Reshaping a nanobody against a DUF2188 protein

The target is a DUF2188 domain-containing protein from Micrococcaceae: MPPSGPVPPDLERVLRWEDSGGGWRVARIGGGSLTLSLVTCDGGEEMGVLTSTDPSLIAHVAGRSRHP

The starting binder is a 125-residue nanobody: EVQLVESGGGVVQPGGSLRLSCAASGFTFSSHYMYWYRQAAGIERELIASITPEGNTGYVDSVKGRFTISRDNSENTMYLQMNSLRAEDTGLYYCAKYERRRRGGRVSGPGYLYWGQGTLVTVSS

Folding the sequences together gives this model.
């Protein structure tokens, strides 16, 4: 078993949300920070907001304004 | 067996440049998110740069504009180009591979990281 270390927690949260059928929209990106609006699978209701400086999440959303 | 081997560390003066490499084996490199972490003395490892299989990147603010992560999927190698180095960049630099924990194709728990042994970067005048 390789030693564990800090995992990318914000990316992990977003990936779990996607796996559950959730979506997101980019509300703001800039200055090393990203804000996502987490939305229902039908895209109509905001269920939460995530603000992150996690480089792994920034890379994950790059080039897209929403999922799906 | 997953192996990650970092190289390219050394001693440089402030303002200098280094290019780190991470040679990967034992998994399908081209389909994995890859990371650079660093660890200064007395501090926990920090994630500083990330790259997706498609080549999209992310950085912490302290290195953005100075460091560039890249990958060459045909060579199973990830790179970190470090420019305008500062004393606070001194530390051990690790490449890392994120693995999602799955059961039956579904995520079943927190992910985990595979690490290399690290390569030392010293920025000293």
């Amino acid at each position: 078993m390789p030693p564990s270390g800090p995992v990318p927690p914000d990316l992990e949260r977003v990936l779990r949300w996607e796996d559950s059928g959730g979506g997101w929209r980019v509300a703001r990106i800039g200055g090393g920070s990203l804000t996502l609006s987490l939305v229902t699978c039908d895209g109509g209701e905001e269920m939460g907001v995530l603000t992150s400086t996690d480089p792994s999440l920034i890379a994950h959303v790059a080039g897209r304004s929403r999922h799906p | 067996e997953v192996q990650l081997v970092e190289s390219g560390g050394g001693v440089v003066q402030p303002g200098g440049s280094l290019r780190l490499s991470c040679a990967a084996s034992g998994f399908t490199f081209s389909s994995h998110y890859m990371y650079w972490y660093r660890q200064a003395a007395g501090i926990e490892r920090e994630l500083i740069a990330s790259i997706t299989p498609e080549g999209n990147t992310g950085y912490v603010d302290s290195v953005k504009g100075r460091f560039t992560i890249s990958r060459d999927n045909s060579e199973n190698t990830m790179y970190l180009q470090m420019n305008s180095l500062r004393a606070e960049d001194t530390g051990l630099y690790y490449c890392a591979k994120y693995e999602r924990r799955r059961r039956g194709g579904r995520v079943s728990g927190p992910g985990y990281l595979y690490w290399g042994q690290g390569t030392l970067v010293t920025v000293s005048s």

Its CDR3 loop lies along a target helix, where binder Tyr98 hydrogen-bonds to target Glu12 and binder Arg100 forms a salt bridge with target Asp19. CDR1 and CDR2 meet a second helix, from target Pro55 to His60, while the framework touches the target's N-terminal loop.

Numbering is sequential along each chain, and residues belong to the binder unless marked as the target's. All structures and binding effects here are predicted, not measured.

Problem: Is p.Asn56Gly expected to increase affinity?

Solution: Yes, an increase is expected, and this becomes the working design. In CDR2, Asn56 rests against target Ala62, whereas glycine only grazes target Ala59 and Ala62. With less contact, the benefit may come from a more relaxed backbone turn.

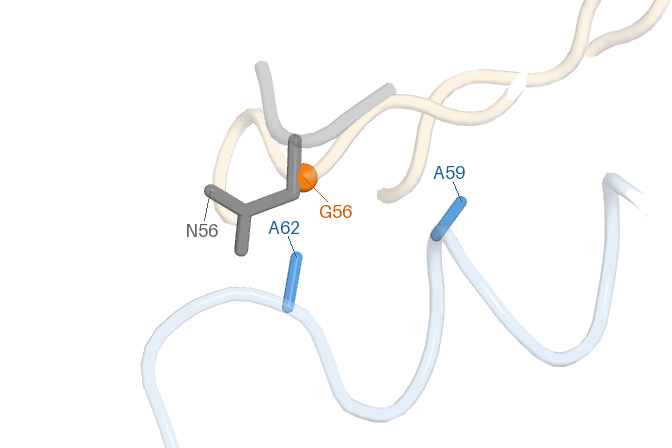
The p.Asn56Gly change beside target Ala59 and Ala62, with the old side chain gray, the new orange and target residues blue. The close-ups each come from a single predicted structure, whose polar contacts are dashed; the description keeps to bonds found in a majority of the models.

Problem: Could p.Gly109Ile weaken the interaction?

Solution: Unlikely; it is predicted to strengthen it, and the change is kept. This CDR3 position trades a light touch on target Arg16 for one on target Glu12. Nearby, Arg102 gains a salt bridge with target Asp19, so isoleucine may help by shaping the loop.

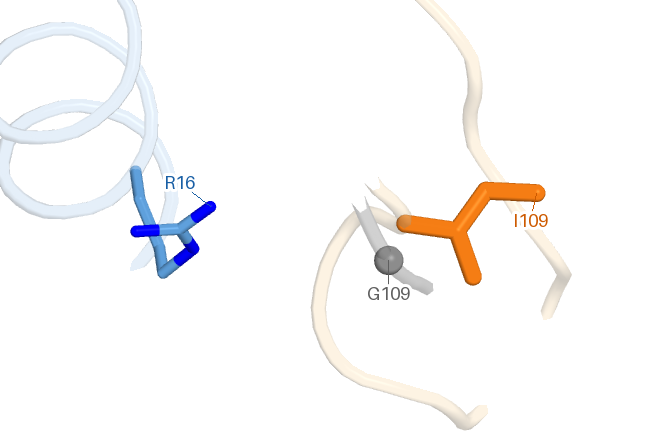
The p.Gly109Ile change beside target Arg16.

Problem: Does p.Val107Pro/p.Pro110Gln/p.Tyr114Phe make the nanobody bind better?

Solution: No, predicted binding is much worse. All three CDR3 positions make only glancing contact before and after. Tyr33 gains packing against target His60, but Tyr98 loses it against target Pro8. The loop may shift, though no single change can be blamed.

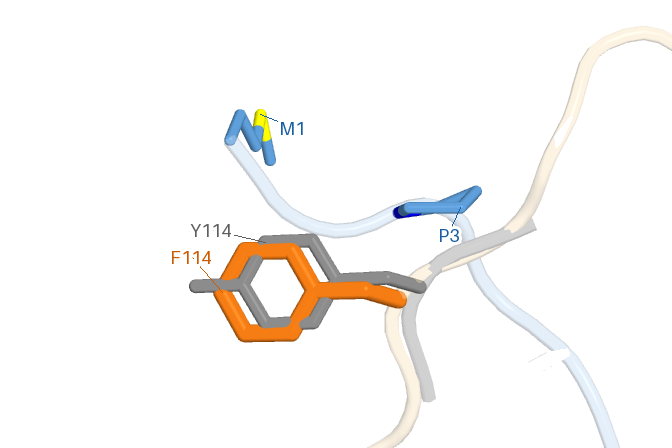
The p.Tyr114Phe change beside target Met1 and Pro3.

Problem: Should p.Tyr59Lys/p.Tyr98Phe/p.Leu113Met be considered a gain-of-binding variant?

Solution: No, it loses heavily in predicted binding and cannot be reliably placed on the target. Tyr59 and Leu113 make slight contacts in the working design, while Tyr98 nestles among target Val7, Pro8, Leu11 and Glu12. Phenylalanine lacks the hydroxyl for bonding to that glutamate, a plausible cost that this design does not isolate.

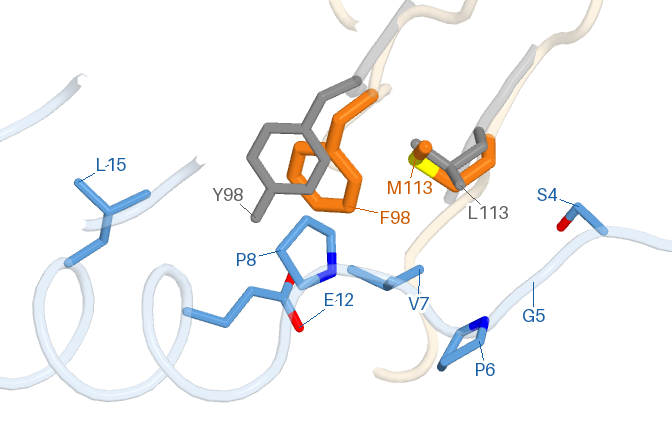
The p.Tyr98Phe/p.Leu113Met changes overlaid on the earlier pose, near target Val7, Pro8 and Glu12.

Problem: Does p.Gly56Val raise, lower or preserve binding?

Solution: It sharply lowers predicted binding. Glycine skims target Ala59 and Ala62, but valine yields no dependable pose. Its branched side chain may resist a turn that glycine and asparagine can both adopt.

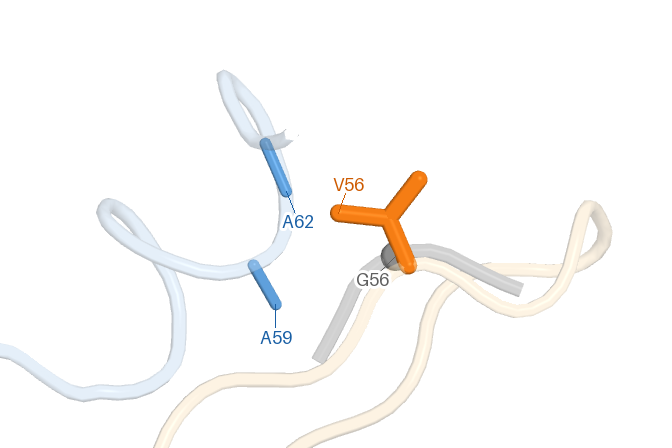
The p.Gly56Val change overlaid on the earlier pose, near target Ala59 and Ala62.

Problem: Would p.Arg102Ser make the binder better?

Solution: Probably not; it looks far worse in the prediction. Short, neutral serine loses arginine's salt bridge to target Asp19 and finds no stable contact instead. Tyr98 also slips from target Pro8, suggesting that the bridge helps position CDR3.

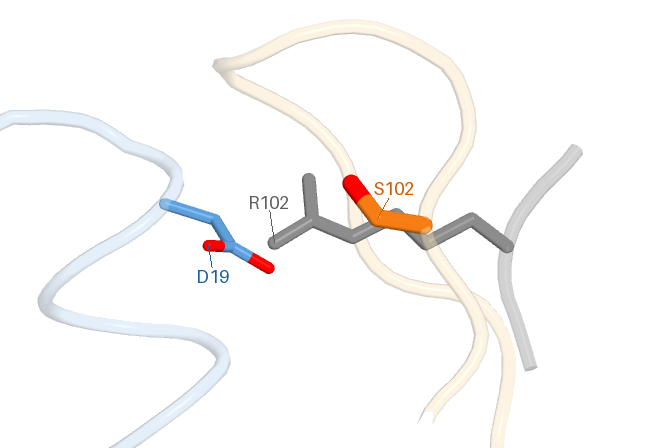
The p.Arg102Ser change beside target Asp19.

Problem: Is p.Gly58Tyr expected to increase affinity?

Solution: No; a large decrease is expected, and the binder's placement becomes uncertain. Gly58 in CDR2 lies just against target Pro55, Ile58 and Ala59, probably leaving no room for an aromatic ring.

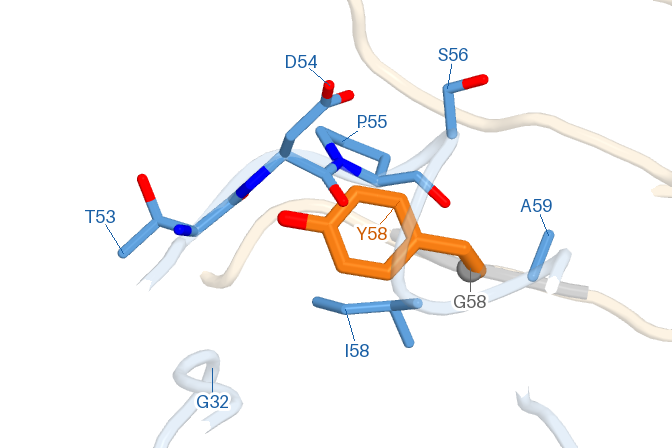
The p.Gly58Tyr change overlaid on the earlier pose, near target Pro55, Ile58 and Ala59.

Problem: Could p.Gly58Met weaken the interaction?

Solution: Yes, it is predicted to weaken it greatly, again without a trustworthy pose. Even flexible methionine fails where glycine fits, which suggests that bulk itself is the trouble beside this helix.

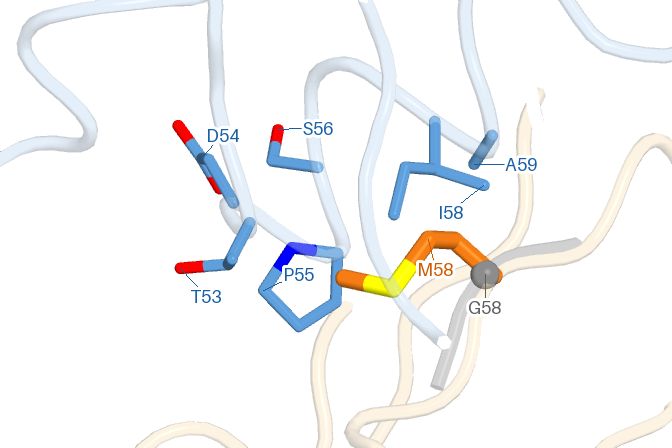
The p.Gly58Met change overlaid on the earlier pose, near target Pro55, Ile58 and Ala59.

Problem: Does p.Pro110Glu make the nanobody bind better?

Solution: No, modelled binding falls steeply. Both residues brush target Glu12, but glutamate brings a like charge. Repulsion may displace CDR3: Arg102 loses its bridge to target Asp19, and Tyr98 leaves target Pro8. New packing by Tyr33 on target His60 and Tyr98 on target Leu15 does not compensate.

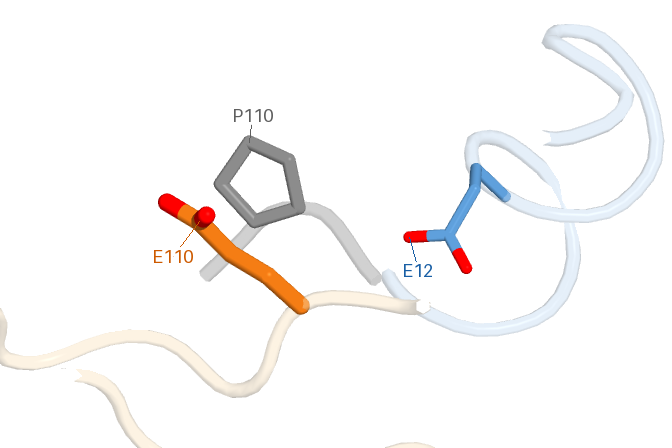
The p.Pro110Glu change beside target Glu12.

Problem: Should p.Tyr35Asn/p.Tyr59Val/p.Arg106Leu be considered a gain-of-binding variant?

Solution: Yes, it gains predicted binding, and all three changes enter the working design. In CDR1, Tyr35 presses against target Pro8 and Ser56 and hydrogen-bonds to the latter, while asparagine just reaches the proline. Position 59 stays in light contact with target Pro55, now also with target Ile58. Leu106 grazes target Asp19, where arginine had no lasting contact. These contacts do not explain the gain.

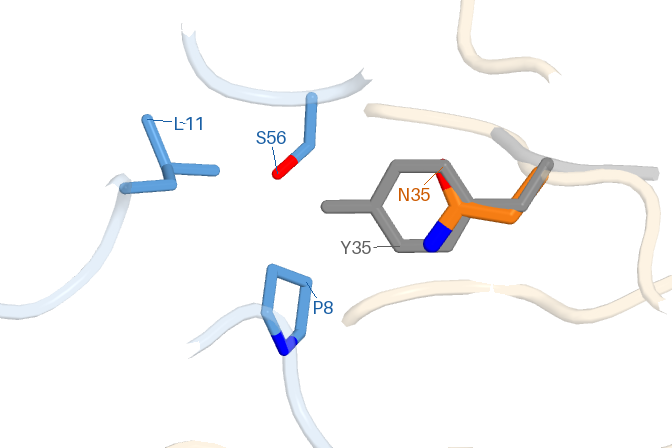
The p.Tyr35Asn change beside target Pro8, Leu11 and Ser56.

Problem: Does p.Pro110Ala raise, lower or preserve binding?

Solution: It roughly preserves predicted binding, so the working design keeps proline. Alanine makes the same faint contact with target Glu12. The ring seems dispensable, pointing to charge or size as glutamate's problem here.

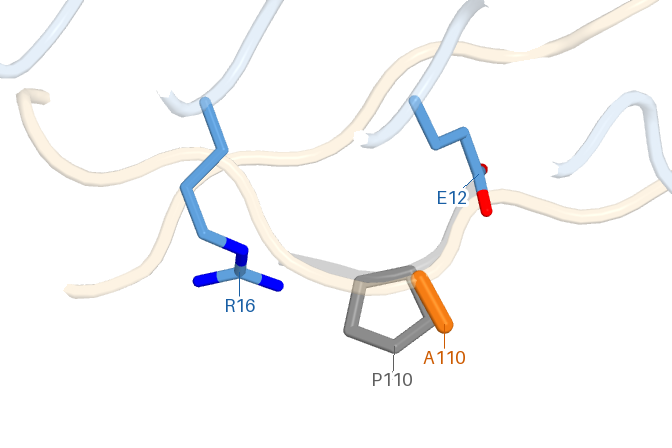
The p.Pro110Ala change beside target Glu12 and Arg16.

Problem: Would p.Ser50Gly make the binder better?

Solution: Probably not; the prediction looks worse. Ser50 in CDR2 sits snugly against target Pro55 and Ser56, which glycine hardly reaches. That lost packing appears to outweigh a new hydrogen bond from Asn35 to target Ser56 and packing of Tyr33 against target His60.

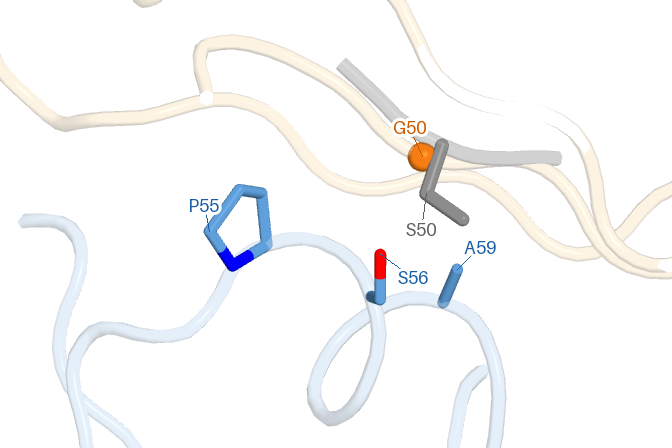
The p.Ser50Gly change beside target Pro55, Ser56 and Ala59.

Problem: Is p.Arg100Gln expected to increase affinity?

Solution: No; a large decrease is expected, with no convincing bound arrangement. Arg100 lies against target Leu15 and pairs with target Asp19. Shorter, uncharged glutamine cannot form that salt bridge, likely removing an anchor.

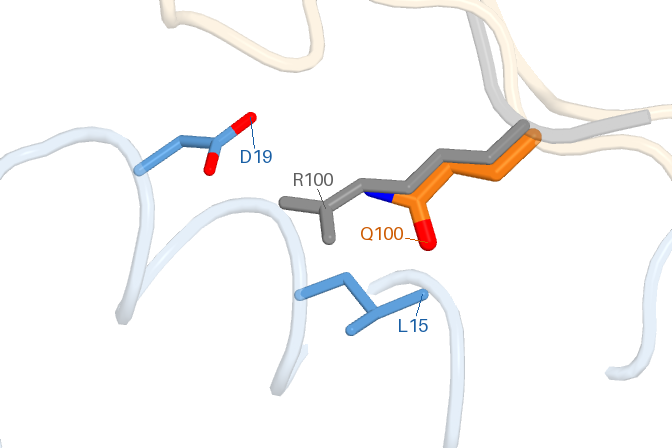
The p.Arg100Gln change beside target Leu15 and Asp19.

Problem: Could p.Ser50Ile weaken the interaction?

Solution: Yes, severe weakening is predicted, and the pose is unresolved. Isoleucine probably overfills the space serine occupies against target Pro55 and Ser56. Together with glycine's result, this suggests a narrow size window.

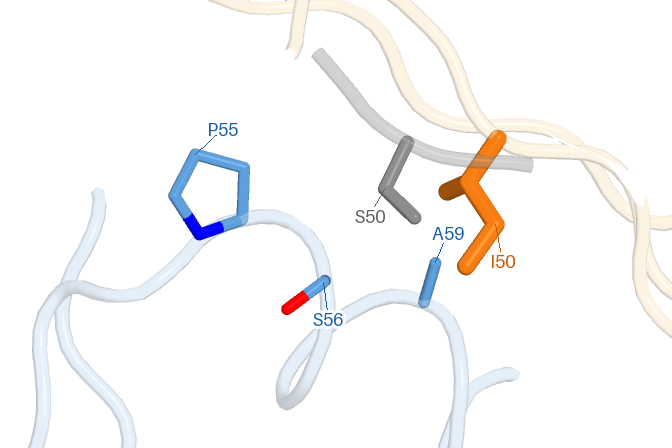
The p.Ser50Ile change beside target Pro55, Ser56 and Ala59.

Problem: Does p.Arg100Lys make the nanobody bind better?

Solution: No, it is predicted to bind worse. Lysine keeps the packing on target Leu15 but loses the bridge to target Asp19. Arg102's bridge and a Ser108 hydrogen bond to that aspartate go too, as does Ser108's packing on target Arg16. Arg101 now pairs with target Glu12 but approaches the positive target Arg16. Charge alone seems insufficient; arginine's broad guanidinium group may organize this network.

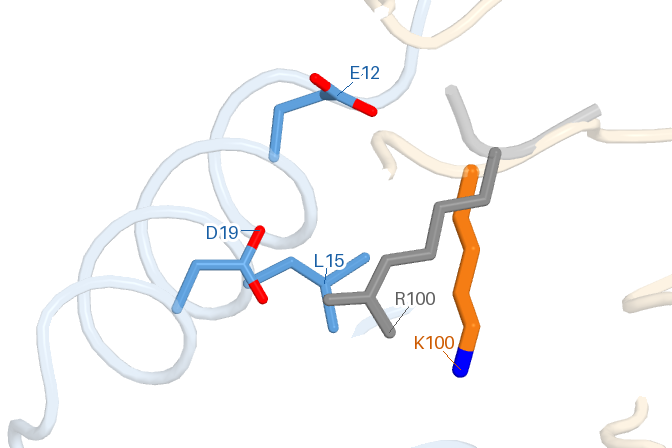
The p.Arg100Lys change beside target Glu12, Leu15 and Asp19.

Problem: Should p.Asn35Asp be considered a gain-of-binding variant?

Solution: No, it loses much of its computed binding, and no reliable complex emerges. Asn35 lightly touches target Pro8. Aspartate is nearly the same shape, so the likely cost is a negative charge tucked beside a nonpolar ring.

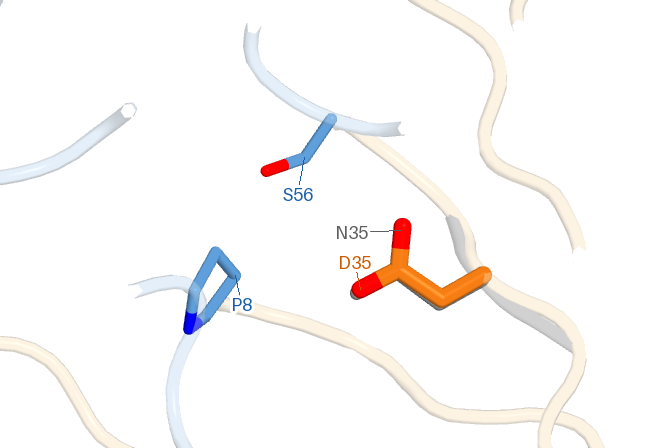
The p.Asn35Asp change overlaid on the earlier pose, near target Pro8 and Ser56.

Problem: Does p.Thr52Tyr/p.Tyr98Leu/p.Ser108Tyr raise, lower or preserve binding?

Solution: It greatly lowers predicted binding, leaving the pose in doubt. In the working design, Thr52 meets target Ala59, Tyr98 engages target Pro8, Leu11 and Glu12, and Ser108 hydrogen-bonds to target Asp19. The new tyrosines may crowd their sites, and leucine cannot reproduce Tyr98's hydrogen bond, but these effects cannot be separated.

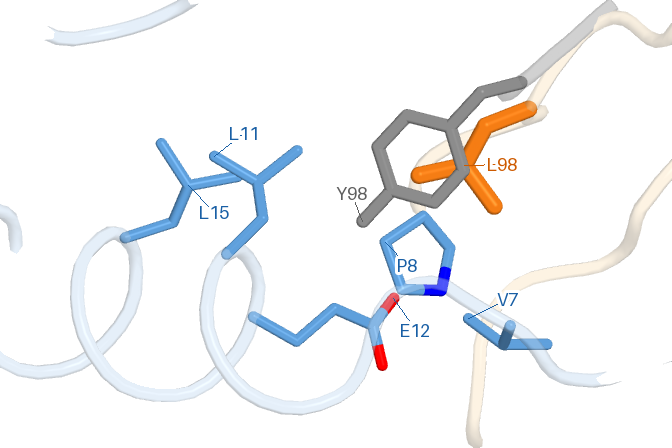
The p.Tyr98Leu change overlaid on the earlier pose, near target Pro8, Leu11 and Glu12.

The best design carries p.Tyr35Asn/p.Asn56Gly/p.Tyr59Val/p.Arg106Leu/p.Gly109Ile. It is predicted to be far better than the start, with a confidently modelled interface.

Its sequence is: EVQLVESGGGVVQPGGSLRLSCAASGFTFSSHYMNWYRQAAGIERELIASITPEGGTGVVDSVKGRFTISRDNSENTMYLQMNSLRAEDTGLYYCAKYERRRRGGLVSIPGYLYWGQGTLVTVSS

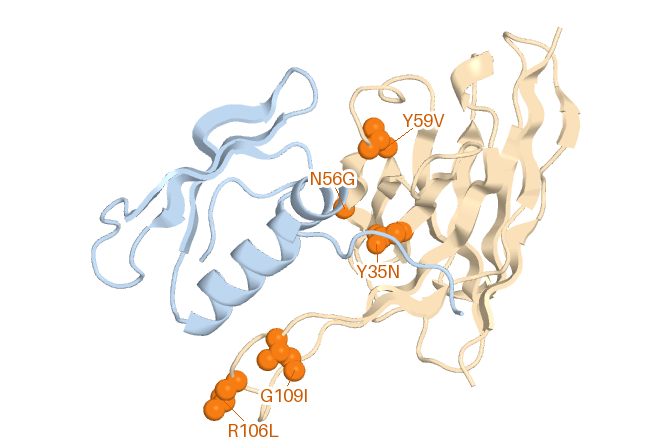
The final complex, with the target pale blue, the binder pale orange and side chains that differ from the start as orange spheres.

The predictions favor a binder that surrounds target Asp19 with arginines at 100 and 102, supported by hydrogen bonds from Ser108. Tyr98 supplies both packing and a bond to target Glu12, although it is never changed alone. Tyr33 spans the two target helices, while framework Tyr37 and Trp115 hold the target's N-terminal loop.

Against the second helix, the predictions favor small CDR2 residues: serine at 50 and glycine at 56 and 58. They prefer isoleucine to glycine at 109 and accept proline or alanine at 110. They disfavor added bulk at those CDR2 sites, negative charge at 35 or 110, and replacing either anchoring arginine, even with lysine at 100.